The target, an ATP-cone domain-containing protein: MPGRAAAERIRKAIALVNEVADGAGDEEITPTEIAEAIRDCLELKEIEQGSNVRKYLGEALDAVSDGMPADFVAMTLYAALGALGESRPEL

The starting binder, a nanobody: QVQLVETGGGLVQAGGSLRLSCAASGSISSIYIMGWFRQAPGKEREFVATIRVGSGSTYYADSVKGRFTISRDNGKNMVYLQMHSLKPEDTAIYYCAAFLRPRLSDSDELAYWGQGTQVTVSS

Modelled complex:
Amino acid sequence: MPGRAAAERIRKAIALVNEVADGAGDEEITPTEIAEAIRDCLELKEIEQGSNVRKYLGEALDAVSDGMPADFVAMTLYAALGALGESRPEL
Amino acid sequence: QVQLVETGGGLVQAGGSLRLSCAASGSISSIYIMGWFRQAPGKEREFVATIRVGSGSTYYADSVKGRFTISRDNGKNMVYLQMHSLKPEDTAIYYCAAFLRPRLSDSDELAYWGQGTQVTVSS
């Protein structure tokens, strides 16, 4: 089923961003590391070109580039996670 | 396990207003973000709005900014979507979603969904 690998990578990106947003842990997590995690999601071929999931991941990457707060970046990633289950509502 | 129940959908004329409600029950202490998504026939599920539990921070899709407002009732685990200036392109099934904070050892789903409520906007 498509979506398992994507969900796991989006989860990783969210976890990195949440660590920054909470102010806990190592403050060496950089915007570059967050952007790399999002780009790792976009490298998955199961995320179709033109899909809403890809669109929302692109918006998350733009938010990182624009210097948006980590809290905002996390919420954009949850939009991508939510869109991933568009054909399977129980996800 | 989280159960979500949407109410408030219906038929409305363009320019009209509706308020959707979502009640969360079950293991609700772990919910991090709640929100609304929508899906029209033959289209992909589309993000509408989210709200972060606790802080109340909100995030909206560009297509609904200025027209829709997401809000939360702190005491009742209710999330609302107030919709104004409705357009025919807002016609869809609206789904409430609850998202958990990712945990490494947890096998539970990251997202829980309601069954949806139909919103139909006639021209």

The site is mostly helical. The target's R11 to D22 face the binder's CDR3 loop, D71 to T76 face CDR2, and Y78 to G82 meet both loops and framework. Numbering runs sequentially along each chain, and every change is in the binder. All structures here are computer models, and their effects on binding are predictions rather than measurements.

The binder's P102, in CDR3, rests against the target's R11 and I14, while its A111 has no steady contact. Do P to G at position 102 and A to D at position 111 make binding stronger, weaker or no different?

Stronger, by prediction, so both changes carry forward into the best design so far. The backbone of G102 hydrogen-bonds to the target's N18 and Y78, and D111 grazes the target's S87. The binder's L104 settles against the target's A15, L16 and E19, though its Y32 loses a hydrogen bond to N18. Removing proline's ring may let the loop fit better, but neither change is tested alone.

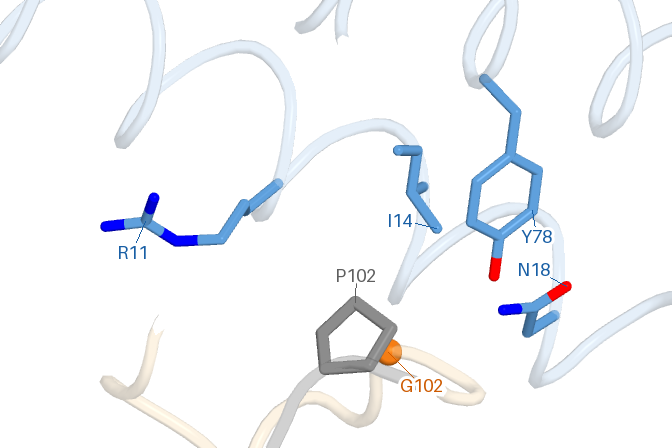
P to G at position 102 beside the target's R11, I14, N18 and Y78, with the old side chain gray, the new one orange and target residues blue. Each close-up shows one of several predicted models, with close polar atoms joined by dashes; only those that persist from model to model count as bonds in the text.

The binder's R52 forms a salt bridge with the target's D71, and G102 binds through its backbone. Are R to K at position 52 and G to W at position 102 worth making?

Probably not; predicted binding falls sharply. K52 keeps the bridge, and W102 keeps the backbone bonds while reaching the target's R11 and I14. However, the binder's L110 leaves the target's I14 and L81, and L104 leaves E19. The large ring may crowd the loop, though lysine could share the blame.

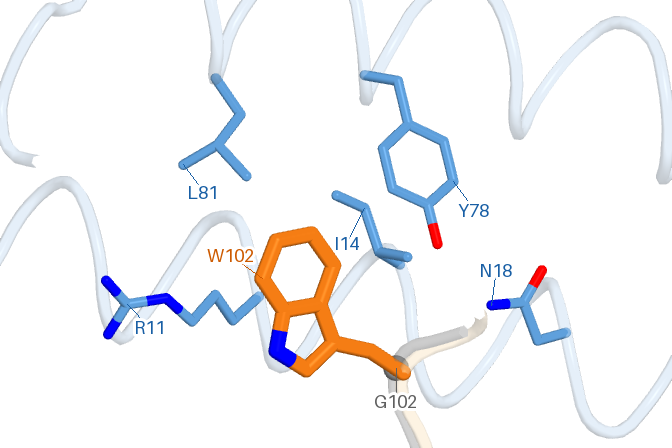
G to W at position 102, with the target's R11, I14, N18, Y78 and L81.

If we introduce Y to K at position 32, which leans on the target's Y78, and R to Y at position 52, which pairs with its D71, should we expect improvement?

No, expect a large decline. K32 bridges to the target's D22, and Y52 lies against D71 and M75 without a charge to offer. The binder's G102 also loses its bond to Y78. The new salt bridge seems a poor exchange for these losses.

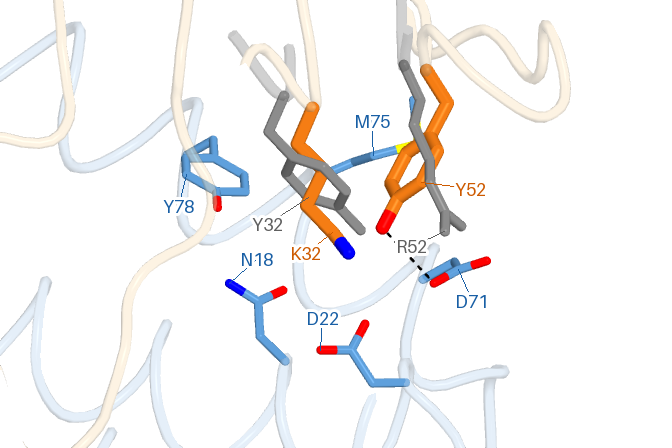
R to Y at position 52 and Y to K at position 32, with the target's N18, D22, D71, M75 and Y78.

The binder's R103 pairs with the target's D22, and L110 nestles against its R11, I14 and L81. Is the binder improved by R to V at position 103 and L to Y at position 110?

It appears not; modelled binding worsens. V103 only skims the target's A15, Y110 keeps just R11, and G102 loses its bond to Y78. Tyrosine may fit the nonpolar I14 and L81 patch less well than branched leucine.

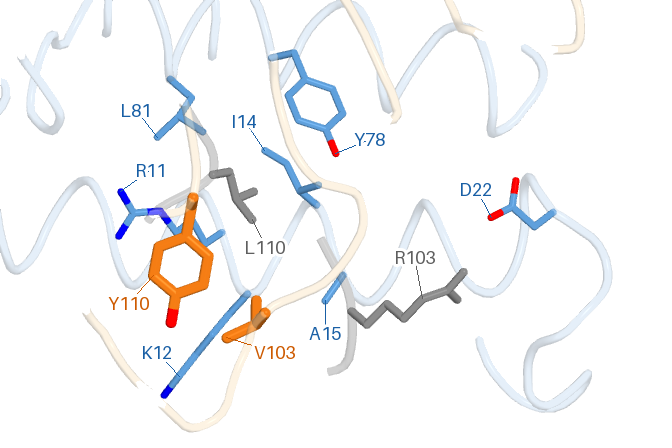
L to Y at position 110 and R to V at position 103, with the target's R11, I14, D22 and L81.

The binder's backbone bonds to the target's N18 and Y78 at G102, and to R11 at D108. Is a variant with G to N at position 102 and D to E at position 108 a stronger binder?

No, it is predicted to be weaker. N102 bonds to the backbone of the target's R11 and touches A15, but gives up Y78. E108 hardly reaches R11, and the binder's R101 loses its bond to N18. Either change may disturb the loop's backbone fit.

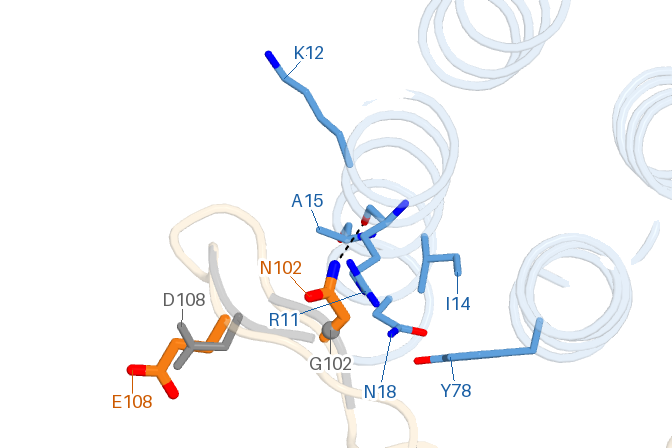
G to N at position 102 and D to E at position 108, with the target's R11, A15, N18 and Y78.

In CDR2, T50 brushes the target's M75, while Y59 covers its F72, M75 and T76 and hydrogen-bonds to E59. Where do T to V at position 50 and Y to R at position 59 belong: stronger, weaker or unchanged?

Unchanged, by prediction, so neither is kept. V50 presses against M75. R59 bridges to the target's E59, bonds to T76 and still covers F72 and M75, so its long side chain plausibly does the ring's job.

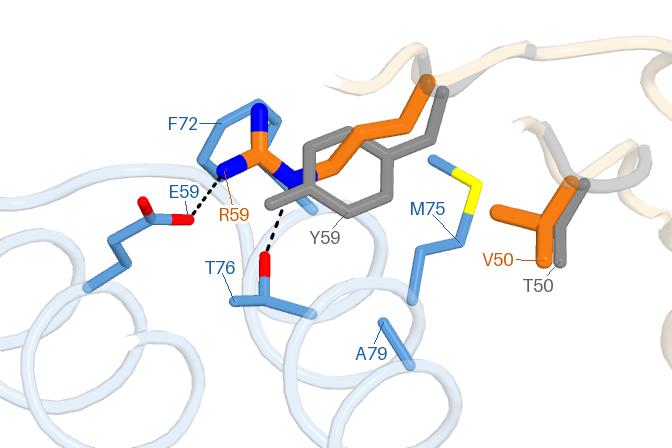
Y to R at position 59 and T to V at position 50, with the target's E59, F72, M75 and T76.

What about Y to M at position 32, which rests on the target's Y78, and T to L at position 58, which scarcely meets its M75? Worth it?

Not for binding; no real change is expected. M32 still lies on Y78 and L58 stays peripheral, although the binder's R52 loses its bridge to D71. Methionine seems an adequate nonpolar substitute for the ring.

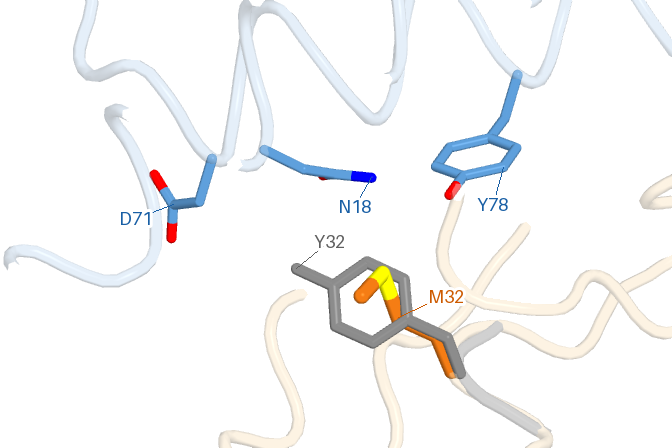
Y to M at position 32, with the target's N18, D71 and Y78.

The binder's Y59 spans the target's E59, F72, M75 and T76, while S107 only grazes R11. Should we expect a gain from Y to T at position 59 and S to Q at position 107?

No, a steep decline is expected. T59 retains only a faint touch on M75, Q107 adds nothing, and the binder's R101 loses its bond to N18. Threonine is probably too short to cover the patch that tyrosine and arginine reach.

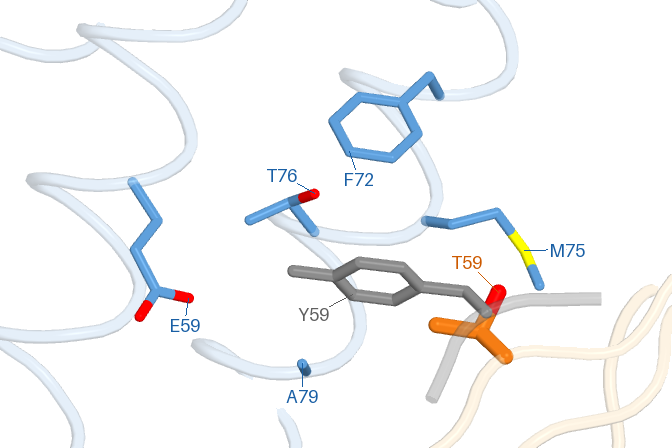
Y to T at position 59, with the target's E59, F72, M75 and T76.

The binder's S107 and D111 lightly touch the target's R11 and S87, respectively. Do S to Y at position 107 and D to Y at position 111 improve it?

It appears not; predicted binding drops. Y107 stays marginal, while Y111 lies against the target's L81 and S87. The binder's F99 loses L81, its R101 loosens from N18 and L104 leaves E19. The added bulk may displace existing contacts.

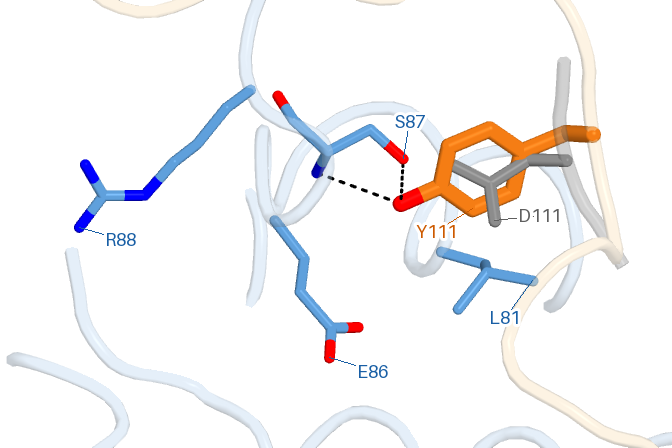
D to Y at position 111, with the target's L81, E86, S87 and R88.

The binder's I51 hardly meets the target's M75, while F99 sits against its Y78, L81 and G82. Is the variant with I to V at position 51 and F to N at position 99 stronger?

No, the prediction is much weaker binding. V51 stays marginal, N99 keeps only Y78, and the binder shifts on the target. Its Y32 and the backbone of L100 both lose hold of Y78. Small, polar asparagine probably cannot replace a ring on this nonpolar surface.

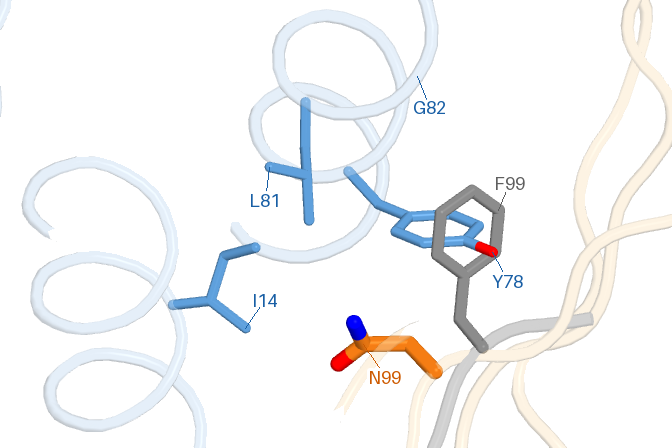
F to N at position 99, with the target's I14, Y78, L81 and G82.

The binder's R103 and E109 form salt bridges with the target's D22 and R11, respectively. Stronger, weaker or no change with R to G at position 103 and E to D at position 109?

No change is predicted. D109 preserves its bridge, while G103 merely brushes the target's A15. The binder's Y32 and R101 gain bonds to N18, perhaps offsetting the bond G102 loses to Y78. Arginine at 103 looks dispensable.

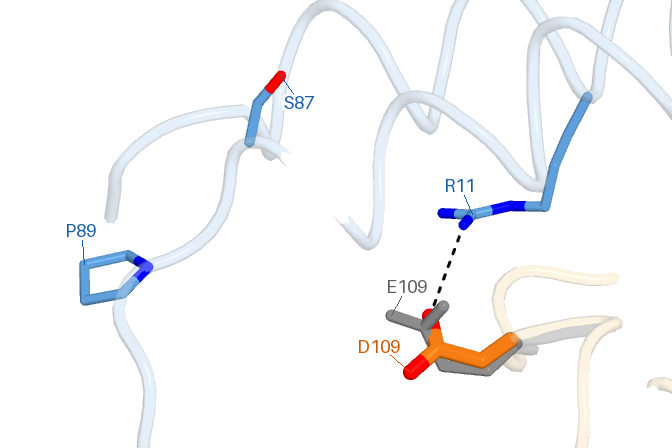
E to D at position 109, with the target's R11, S87 and P89.

Is it worth trying Y to S at position 32, which lies on the target's Y78, with T to I at position 50, at the edge of its M75?

Not for binding, which is expected to stay level. S32 all but leaves Y78, while I50 fits against M75. The binder's R52 trades its bridge with D71 for a backbone bond. Gains and losses may cancel, or the ring at 32 may contribute little.

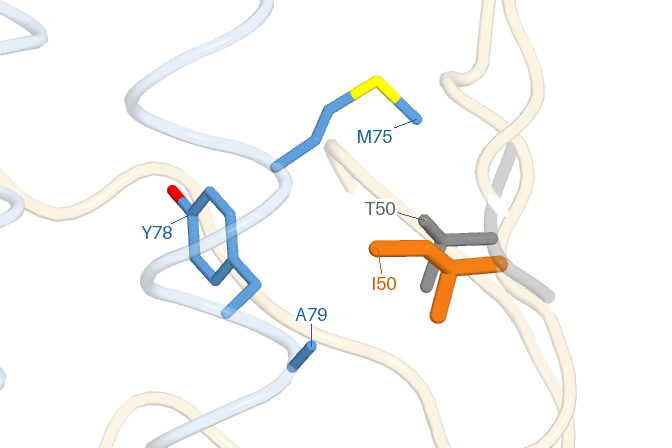
T to I at position 50, with the target's M75, Y78 and A79.

The binder's T58 and S107 just skim the target's M75 and R11, respectively. If we make T to N at position 58 and S to D at position 107, should binding improve?

No, expect no meaningful change. Both contacts stay faint, and D107 forms no salt bridge with R11 despite its opposite charge.

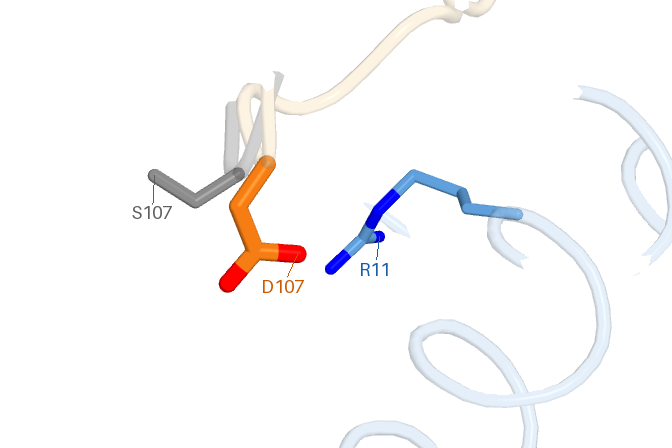
S to D at position 107, with the target's R11.

The backbone of the binder's G102 holds the target's N18 and Y78, and R103 pairs with D22. Is the binder improved by G to V at position 102 and R to S at position 103?

It appears not; predicted binding holds steady. V102 keeps the backbone bonds and fits against the target's R11, I14, A15 and Y78, but the binder's L110 leaves I14 and L81. S103 gives up D22, which the binder's Y32 and R52 pick up. Valine seems to exchange one set of contacts for another.

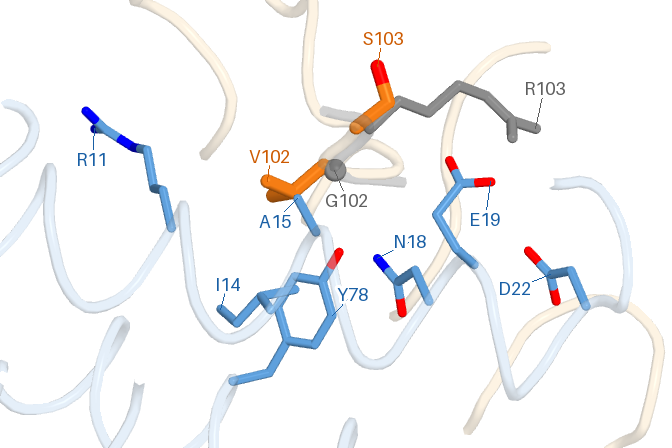
G to V at position 102 and R to S at position 103, with the target's I14, A15, N18, D22 and Y78.

With the binder's Y32 on the target's Y78 and T58 just reaching M75, do Y to K at position 32 and T to L at position 58 give a stronger binder?

No, a weaker one is predicted. K32 scarcely meets Y78, L58 remains peripheral, and G102 loses its bond to Y78, though the binder's R52 and R101 gain salt bridges. Because L58 is tolerated alongside M32, lysine is the likely cause. Both K32 candidates lose that same bond, suggesting the charge unsettles the nearby loop.

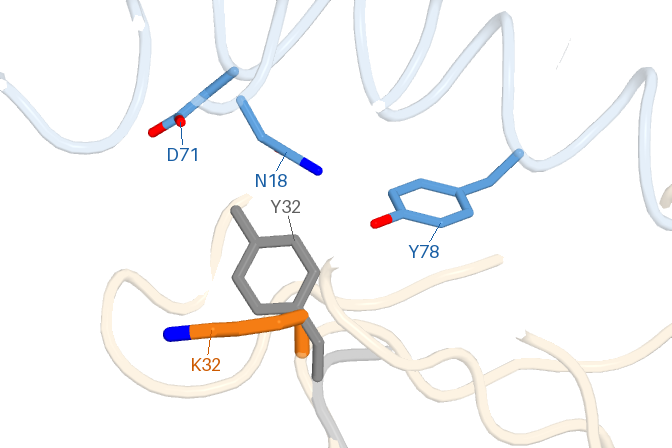
Y to K at position 32, with the target's N18, D71 and Y78.

The binder's R103 bridges to the target's D22, and S107 brushes its R11. Do R to T at position 103 and S to T at position 107 leave binding stronger, weaker or the same?

Stronger, according to the model, and both are kept. T103 only grazes the target's A15, while the backbone of T107 bonds to R11. Branched threonine may steady the loop, though the changes cannot be credited separately.

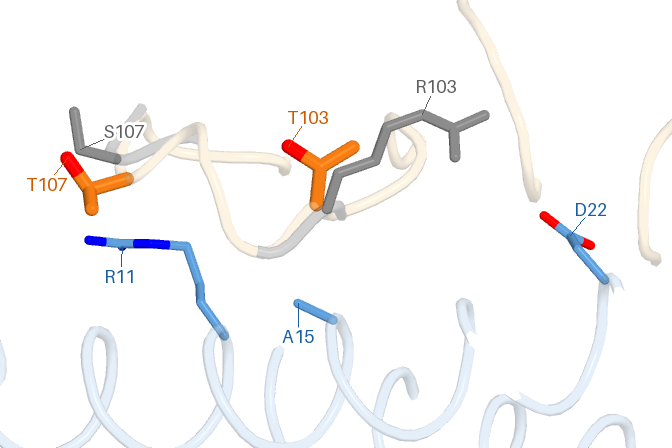
S to T at position 107 and R to T at position 103, with the target's R11, A15 and D22.

This candidate is the best overall, with G102, T103, T107 and D111, and its sequence is: QVQLVETGGGLVQAGGSLRLSCAASGSISSIYIMGWFRQAPGKEREFVATIRVGSGSTYYADSVKGRFTISRDNGKNMVYLQMHSLKPEDTAIYYCAAFLRGTLSDTDELDYWGQGTQVTVSS

Its modelled interface is confident, and its predicted binding is far stronger than the starting design's.

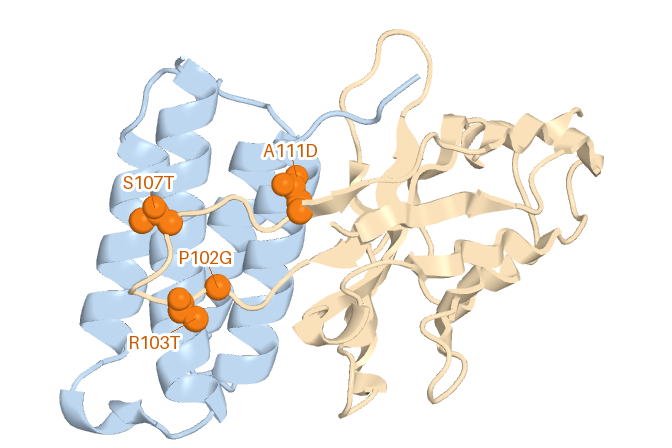
The whole final complex, with the target pale blue, the binder pale orange and side chains that differ from the start as orange spheres.

What does this target want from a binder? The predictions favor a CDR3 whose backbone can bond to the target's R11, N18 and Y78, with glycine at 102 (valine is tolerated) and threonines at 103 and 107. They favor nonpolar cover from the binder's F99 over Y78, L81 and G82, from L110 over I14 and L81, and from L104 along A15 and L16. Position 59 suits a long side chain, tyrosine or arginine, across the target's F72 and M75. The binder's R52 and R101 supply positive charge for the target's D71 and D22, while its framework F37 and F47 flank A79.

The predictions discourage lysine at 32 and, less certainly because the changes come in pairs, short polar residues at 59 or 99, replacing R52, and large rings at 102, 107, 110 or 111. An added contact tends to bring no predicted gain when it costs the loop an existing one.